# Replacements in a minibinder against a Bacteroidales SGNH/GDSL hydrolase

The target is an SGNH/GDSL hydrolase family protein from Bacteroidales. All structures and binding outcomes here are computed, not measured.

Target sequence: MKRFFFIVLLSLAASFRLSAAEGDSLRILWIGNSYTYFHDLPQIVKDIASSQRMRLSTTTVLKGGEQLSGHLKNPRLVSLLKSGGWDYVVVQEQSTLPSLATEDVIKTTYPYAHAIDSMAKAGSPGVKVIYYMTWGHKYGTIYKTDYEPAHHYTTMQERLKTSYLEMAYKNQSWCAPVGMAWKKVRDEHPEIQLYEDDCTHPSIYGSYLAANVIFTVICQRQYQTGVKCGIADEQAELLQQTAQHTVLENLRLINIR

Starting design: SKLTPEAKAVIRRLAQEAIEDRGIPPGTMRRLMELLHAIYQSKQPPSGADADELERIARGIRSPTIRRLIAELAALLRAQ

This is the structural model for those sequences.
């Protein structure tokens, strides 16, 4: 009797410790394109999380130039969403589609964001879907649309902000306000080169800013991290603080309560 | 914009091809993209100086497709 209970208690303790170790990782799925895979943004978020004693298990569904409607045709994505067990699902649309007129965004983007969001929540009750608000091209875009507001950074950024906030609200999900943090750095610290030379894709500074915004949405507090991606200390701290202030000062706007 | 529809179409095609091409040197890419946006958004008629700068930029680009589009644009700008 006592030896049997002792063995059972030890076995339960060993099993409990193993389950706790396996359950310590949070599972994050990234859906997007080059705005997500440049500079390995998911790995930057994982590294920052690790510096804060949070383990992220990262999975990605990424294809250059891909849009949400195309991702829904990918059987791997559908299978991953159905398999469940996601703590976070990060959703990023192609860079120009959410900057179009609302009548076009309703057709090109909103139904597919909703479908992904719904599948994520069906497969993973309690998942936090995070809409990764992207940034306007440095000078706007002239190559994907005749919609004049998209041809200028400021109005392109306002359209992106509106569309991403609306997706988050309508789906009862969160928004990561990367585009808002991007505008703040761009306006206040123009010496920081946020863009690659193609004037659209993120530099290491841009991806680092995005990583800190997305991680701040996940952890919902200020933090200090030694993860700096080779960026000089002053600039890395500026980008971290800008990201943290943008999230924490706008929790209601980005649909976090 | 004071551009003909033909010049606008070439600028759009050229910008798309340049972004998708992985062989353009970074500084050359920046010069090209900045010039294309300036030409497209300008309220002034295009100039021979714009065409000359496009041809200077093309010397740093190896893609035959992109070089051809630059030459086509330069000719269209000079014809206006």
């Amino acid at each position: 009797m006592k030896r049997f209970f002792f063995i059972v208690l030890l076995s339960l303790a060993a099993s409990f410790r193993l389950s706790a170790a396996e359950g310590d990782s949070l599972r994050i799925l990234w859906i997007g394109n080059s705005y997500t895979y440049f500079h390995d943004l998911p790995q930057i978020v994982k590294d920052i999380a690790s510096s804060q004693r949070m383990r992220l298990s990262t999975t990605t569904v990424l294809k250059g130039g891909e849009q949400l409607s195309g991702h829904l045709k990918n059987p791997r994505l559908v299978s991953l969403l159905k398999s469940g067990g996601w703590d976070y699902v990060v959703v990023q649309e192609q860079s120009t589609l959410p900057s179009l007129a609302t009548e076009d965004v309703i057709k090109t983007t909103y139904p597919y964001a909703h479908a992904i969001d719904s599948m994520a929540k069906a497969g993973s009750p309690g998942v936090k879907v995070i809409y990764y608000m992207t940034w306007g091209h440095k000078y706007g875009t002239i190559y994907k649309t005749d919609y004049e507001p998209a041809h200028h950074y400021t109005t392109m950024q306002e359209r992106l902000k509106t569309s991403y906030l609306e997706m988050a609200y309508k789906n009862q999900s969160w928004c990561a306000p990367v585009g808002m943090a991007w505008k703040k750095v761009r306006d206040e610290h123009p010496e920081i080169q946020l863009y690659e030379d193609d004037c659209t894709h993120p530099s290491i500074y841009g991806s680092y800013l995005a990583a800190n915004v997305i991680f701040t949405v996940i952890c919902q507090r200020q933090y200090q991290t030694g993860v700096k991606c080779g960026i000089a200390d002053e600039q890395a701290e500026l980008l971290q603080q800008t990201a943290q202030h943008t999230v924490l000062e706008n929790l209601r706007l980005i649909n976090i309560r | 914009s004071k551009l003909t529809p033909e010049a606008k179409a070439v600028i759009r095609r050229l910008a798309q091809e340049a972004i998708e091409d992985r062989g353009i040197p970074p500084g050359t890419m920046r010069r090209l993209m900045e010039l294309l946006h300036a030409i497209y958004q300008s309220k002034q008629p295009p100039s021979g100086a714009d065409a000359d700068e496009l041809e200077r930029i093309a010397r740093g680009i190896r893609s035959p497709t992109i070089r051809r589009l630059i030459a086509e644009l330069a000719a269209l700008l000079r014809a206006q």

The binder has 80 residues, so any higher residue number belongs to the target. Two binder helices rest against a site made mostly of loops. On helix 1, Arg12 forms a salt bridge with Asp146 and joins Ala15, Gln16 and Ile19 around Tyr143. On helix 2, Pro26, Met29, Arg30 and Met33 meet Asp197 and Asp198, while Glu34, His37, Tyr40 and Gln41 cover Tyr139, Ile142 and His151.

This design is the first incumbent. Each variant is built on the incumbent and succeeds it only if predicted to bind better.

## 1. Arg12→Glu/Tyr40→Ala

Arg12 contacts Ile142, Tyr143 and Asp146, and Tyr40 leans on Ile142. In silico, the variant's affinity is on par with the incumbent's. Glu12 lies against Tyr143 and Lys144 without the salt bridge, and Ala40 only grazes Ile142. The contacts do not explain why these losses are tolerated.

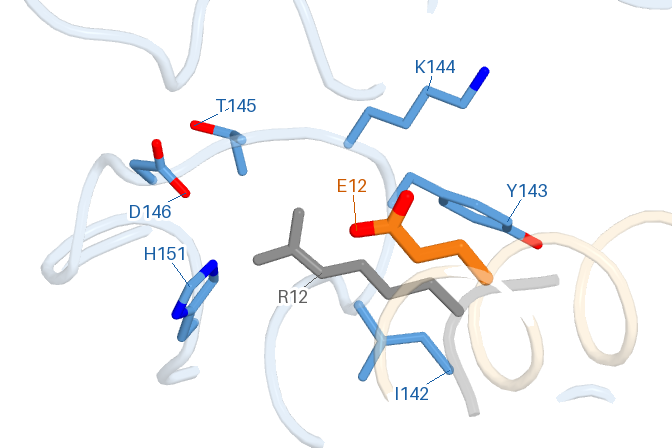
Arg12→Glu near Ile142, Tyr143, Lys144 and Asp146, with the old side chain gray, the new one orange and target residues blue. Each close-up shows one of several predicted models, with close polar atoms joined by dashes; some don't hold up in repeat predictions, and the text doesn't count them.

## 2. Glu34→His/Leu36→Phe

On helix 2, Glu34 hydrogen-bonds to Tyr139 and Leu36 brushes Ile142. Note on this pair: predicted binding goes down sharply. No reliable bound arrangement emerges. Losing glutamate's fit against Tyr139 or adding a bulky ring could be responsible.

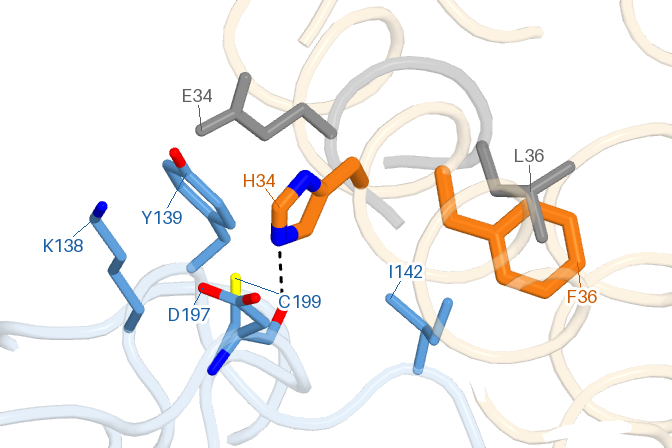
Glu34→His/Leu36→Phe with target Lys138, Tyr139 and Ile142.

## 3. Pro26→Lys/Gln41→Asn

Pro26 rests on Asp197, and Gln41 hydrogen-bonds to the backbones of Tyr139 and His151. Should the binder carry both replacements, its affinity is expected to hold steady. Lys26 adds a salt bridge to Glu196, while the shorter Asn41 loses the Tyr139 bond and touches His152. Gains and losses may cancel.

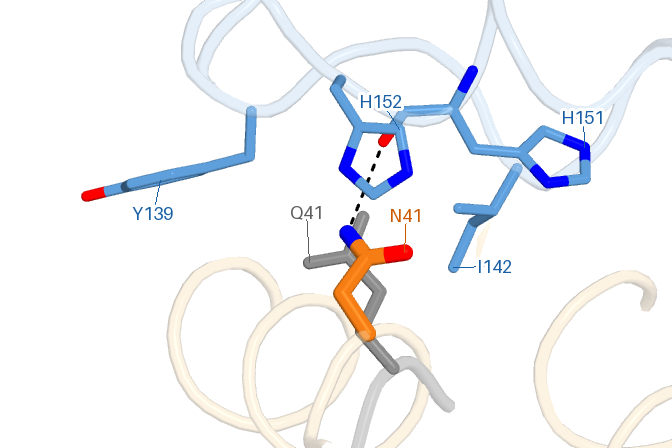
Gln41→Asn with target Tyr139, His151 and His152.

## 4. Met29→Lys/Tyr40→Phe

Met29 sits against Asp198, and Tyr40 against Ile142. Relative to the incumbent, modelled binding improves. Lys29 reaches both Asp197 and Asp198, and Phe40 touches His151 as well as Ile142. A positive charge plausibly suits the acidic loop, and a ring without its hydroxyl may settle more closely. Both replacements carry forward, their contributions unresolved.

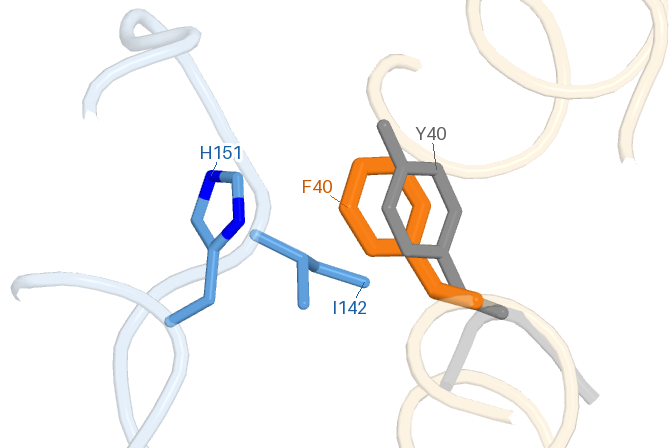
Tyr40→Phe with target Ile142 and His151.

## 5. Arg22→Pro/Arg30→Asn/Phe40→Leu

Arg22, in a binder loop, skims the target's Phe38. Arg30 pairs with Asp197, and Phe40 covers Ile142 and His151. With these replacements, the binder is predicted to grip far worse. Its placement becomes uncertain, perhaps through a stiffened loop, a lost salt bridge or the missing ring.

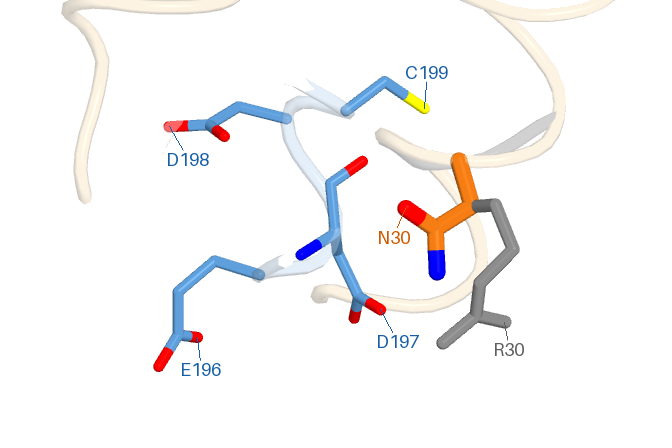
Arg30→Asn overlaid on the incumbent's pose, near target Asp197 and Cys199.

## 6. Ile19→His/His37→Leu

Ile19 touches Tyr143, while His37 lies against Tyr139 and Ile142 and hydrogen-bonds to the Gly140 backbone. In silico, affinity declines steeply, with no dependable complex. Leucine's side chain cannot make that bond, and histidine brings polarity to a hydrophobic position, so either could contribute.

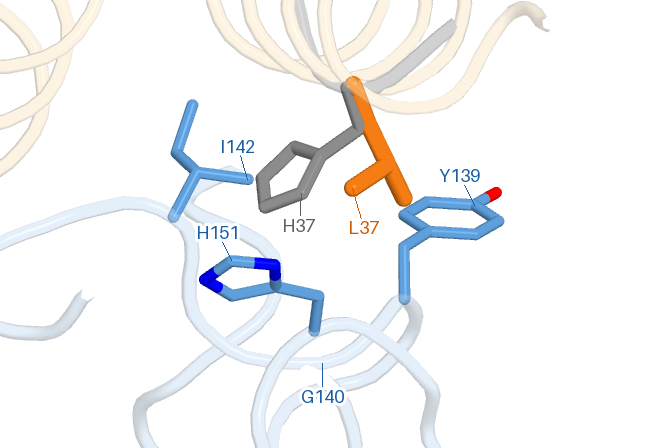
His37→Leu overlaid on the incumbent's pose, near target Tyr139, Gly140 and Ile142.

## 7. Ile11→Val/Gln41→Lys

Ile11 on helix 1 hardly reaches Ile142, and Gln41 bonds to the Tyr139 and His151 backbones. Note on this pair: predicted binding goes up. Val11 stays peripheral, and Lys41 keeps the Tyr139 bond. Elsewhere, Lys8 gains a salt bridge to Asp146, Ala15 shifts from Ile142 to Tyr143, and Arg12 stops packing against those two. A resettling of helix 1 may underlie the gain. Both replacements carry forward.

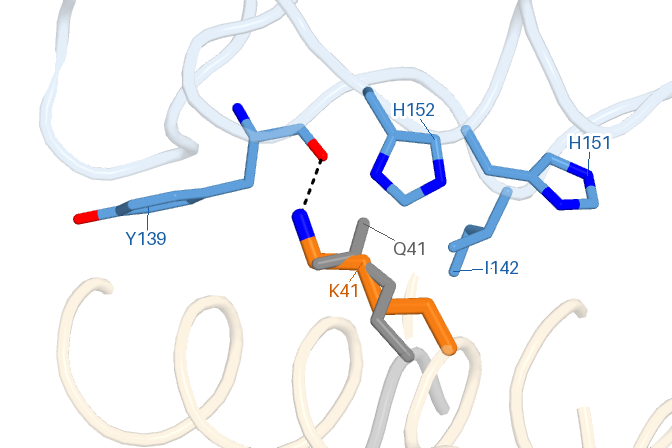
Gln41→Lys with target Tyr139, His151 and His152.

## 8. Ala9→Glu/Glu55→Asp

Neither Ala9 on helix 1 nor Glu55 on helix 3 has a lasting target contact. Should the binder carry these replacements, its affinity is expected to fall. Neither new residue engages the target, but the Lys8 bridge to Asp146 disappears. Glu9 may compete for its neighbour's positive charge.

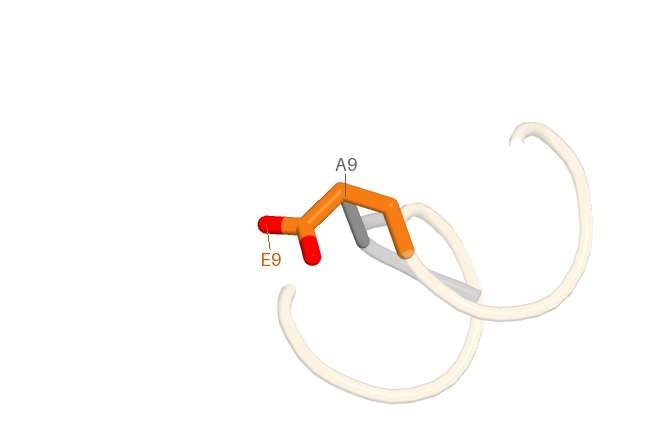
Ala9→Glu, with no target residue close enough to draw.

## 9. Lys8→Met/Ile19→Val/Pro26→Ala

Lys8 pairs with Asp146, Ile19 now spans Tyr143 and Asp198, and Pro26 meets Asp197. Relative to the incumbent, computed binding deteriorates. Met8 disengages, Val19 keeps only Asp198, and Ala26 scarcely reaches Asp197. Arg30 also approaches the like-charged Lys138. Together these changes probably outweigh the renewed packing of Arg12 and Ala15 against Ile142.

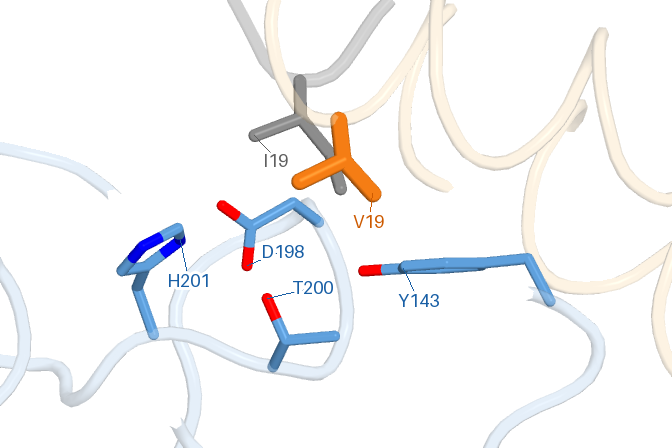
Ile19→Val with target Tyr143 and Asp198.

## 10. Glu55→Asp/Gly60→Arg

Both positions lie on helix 3, without persistent target contacts. With this pair, the binder is predicted to grip about the same. The new side chains also stay off the interface. Tolerance of Asp55 here suggests that Glu9 drives the decline in variant 8.

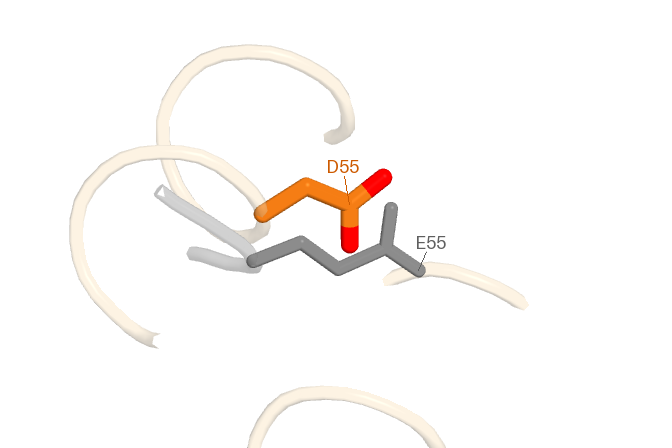
Glu55→Asp, with no target residue close enough to draw.

## 11. Lys8→Arg/Met33→Gly

Lys8 bridges to Asp146, and Met33 presses against Asp198. In silico, affinity drops far below the incumbent's, and no convincing placement is found. Arginine preserves the charge, so the likelier cause is glycine, which removes a packing side chain and tends to destabilize helices.

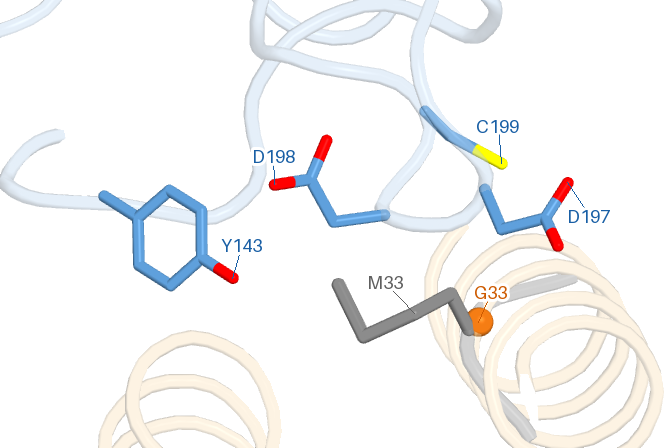
Met33→Gly overlaid on the incumbent's pose, near target Asp198 and Cys199.

## 12. Arg12→Gln/Phe40→Leu

Arg12 pairs with Asp146 and bonds to the Ile142 and Thr145 backbones, while Phe40 covers Ile142 and His151. Note on these replacements: predicted binding goes down greatly, leaving the complex ill-defined. Charge and ring are both removed, yet variant 1 tolerates comparable losses. Leucine's branched shape may fit poorly, or this incumbent may depend more on these positions.

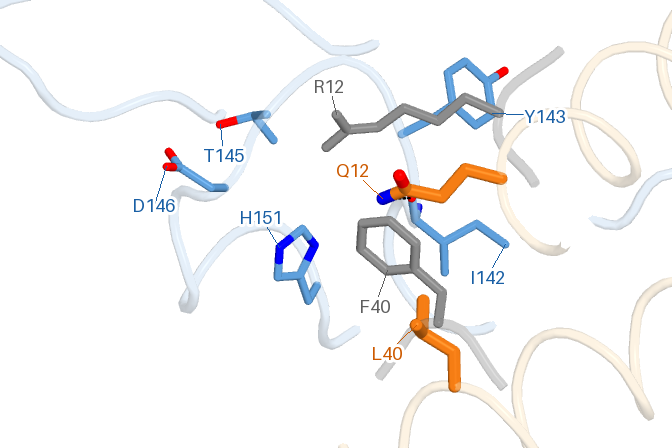
Arg12→Gln/Phe40→Leu with target Ile142, Asp146 and His151.

## 13. Pro26→His/Glu34→Thr

Pro26 contacts Asp197, and Glu34 lies against Tyr139 and bonds to it. Should the binder carry this pair, its affinity is expected to fall sharply. No trustworthy pose remains. Position 26 accepts lysine in variant 3, so suspicion leans toward threonine, which is shorter than glutamate and less suited to helices.

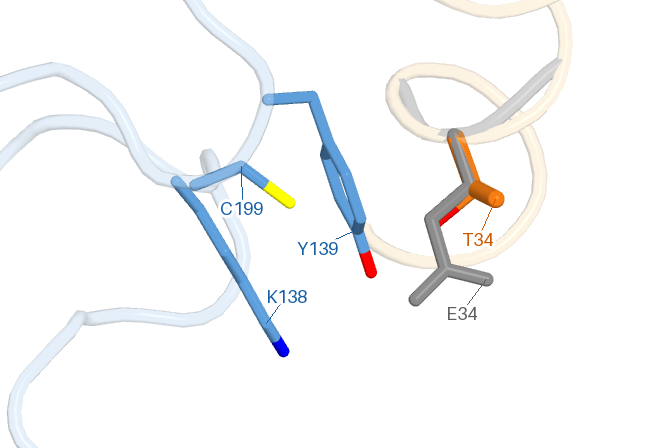
Glu34→Thr overlaid on the incumbent's pose, near target Lys138 and Tyr139.

## 14. Gly27→Ser/Phe40→Arg

Gly27 on helix 2 just brushes Asp197, and Phe40 rests on Ile142 and His151. With both replaced, the modelled binder grips far worse and has no settled position. A charge beside hydrophobic Ile142 is plausibly costly, though serine's effect is not isolated.

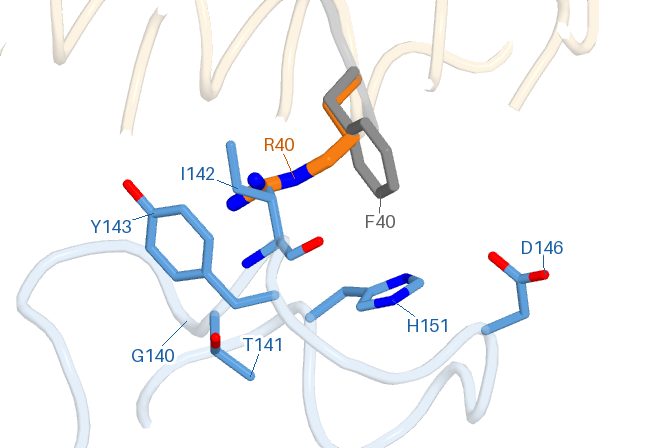
Phe40→Arg overlaid on the incumbent's pose, near target Ile142 and His151.

## 15. Ala15→Val/Leu35→Arg/Arg56→Glu

Ala15 touches Tyr143, while Leu35 on helix 2 and Arg56 on helix 3 make no sustained target contact. Relative to the incumbent, predicted binding improves greatly. Val15 only grazes Ile142, and the other two remain off the interface. Elsewhere, Arg12 gains packing against Ile142, Met33 against Cys199 and Lys41 against His152, while Glu34 loses its hydrogen bond to Tyr139. The benefit may come indirectly from how the helices sit, with no single replacement identifiable as the cause. All three carry forward.

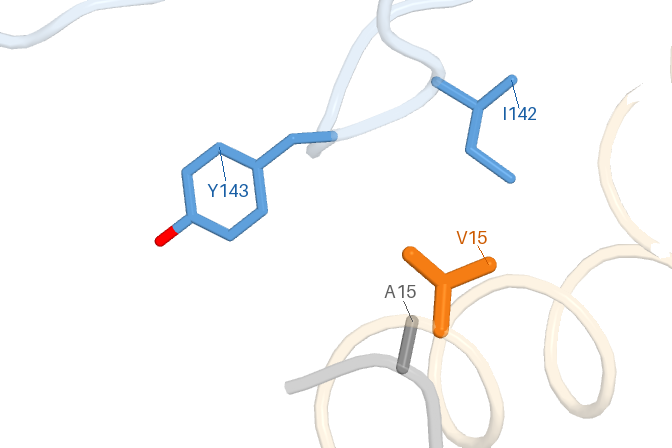
Ala15→Val with target Ile142 and Tyr143.

## 16. Ala18→Val/Phe40→Leu

Ala18 on helix 1 has no stable target contact, whereas Phe40 meets Ile142 and His151. In silico, affinity declines severely, without a credible complex. Leu40 is shared with variants 5 and 12, which implicates it, although valine could also crowd the binder's own fold.

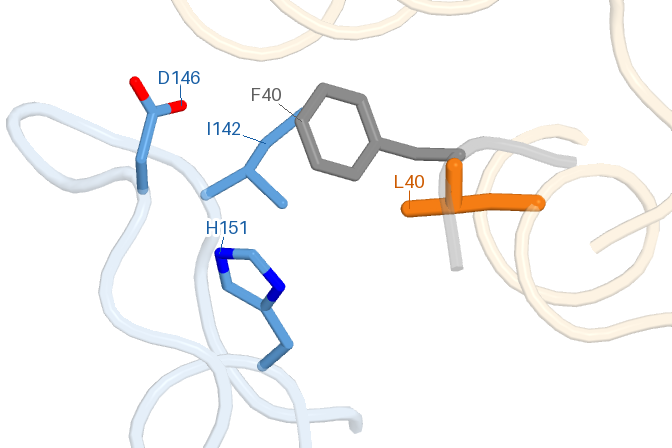
Phe40→Leu with target Ile142, Asp146 and His151.

## 17. Arg12→His/Glu34→Arg/Lys41→Asp

Arg12 engages Ile142, Thr145 and Asp146, Glu34 rests on Tyr139, and Lys41 bonds to the Tyr139 and His151 backbones. Note on this trio: computed binding goes down steeply, and the bound geometry is unresolved. Aspartate cannot donate lysine's hydrogen bonds, histidine lacks arginine's reach, and Arg34 may repel Lys138. Any of these could matter.

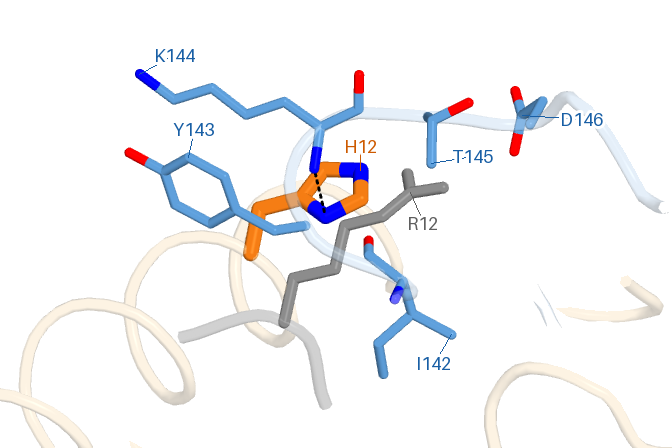
Arg12→His with target Ile142, Thr145 and Asp146.

## What the target wants

The best design is variant 15, predicted to bind far better than the start, with a confidently modelled interface. It carries Ile11→Val/Ala15→Val/Met29→Lys/Leu35→Arg/Tyr40→Phe/Gln41→Lys/Arg56→Glu.

Final sequence: SKLTPEAKAVVRRLVQEAIEDRGIPPGTKRRLMERLHAIFKSKQPPSGADADELEEIARGIRSPTIRRLIAELAALLRAQ

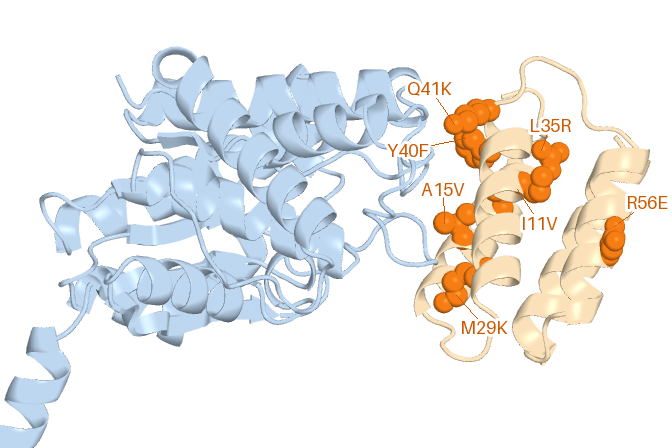
The final complex, with the target pale blue, the binder pale orange and side chains that differ from the start as orange spheres.

The predictions favor positive side chains facing the target's acidic loops: Lys8 and Arg12 at Asp146, and Lys29 and Arg30 around Asp197 and Asp198. Arg12 is, however, replaceable in the starting design alongside Ala40. They also favor substantial hydrophobic side chains, Ile19 and Met33, against Asp198. Glu34 and His37 cover Tyr139, the Phe40 ring lies on Ile142 and His151, and a hydrogen-bond donor such as Lys41 reaches the target backbone.

The predictions argue against leucine or arginine at binder position 40, glycine at 33, acidic residues at 9 or 41, and replacing Ile19, Glu34 or His37. Every variant combines replacements, so these preferences remain inferences. Positions with little direct contact also deserve attention, since the largest predicted gain comes from changing them.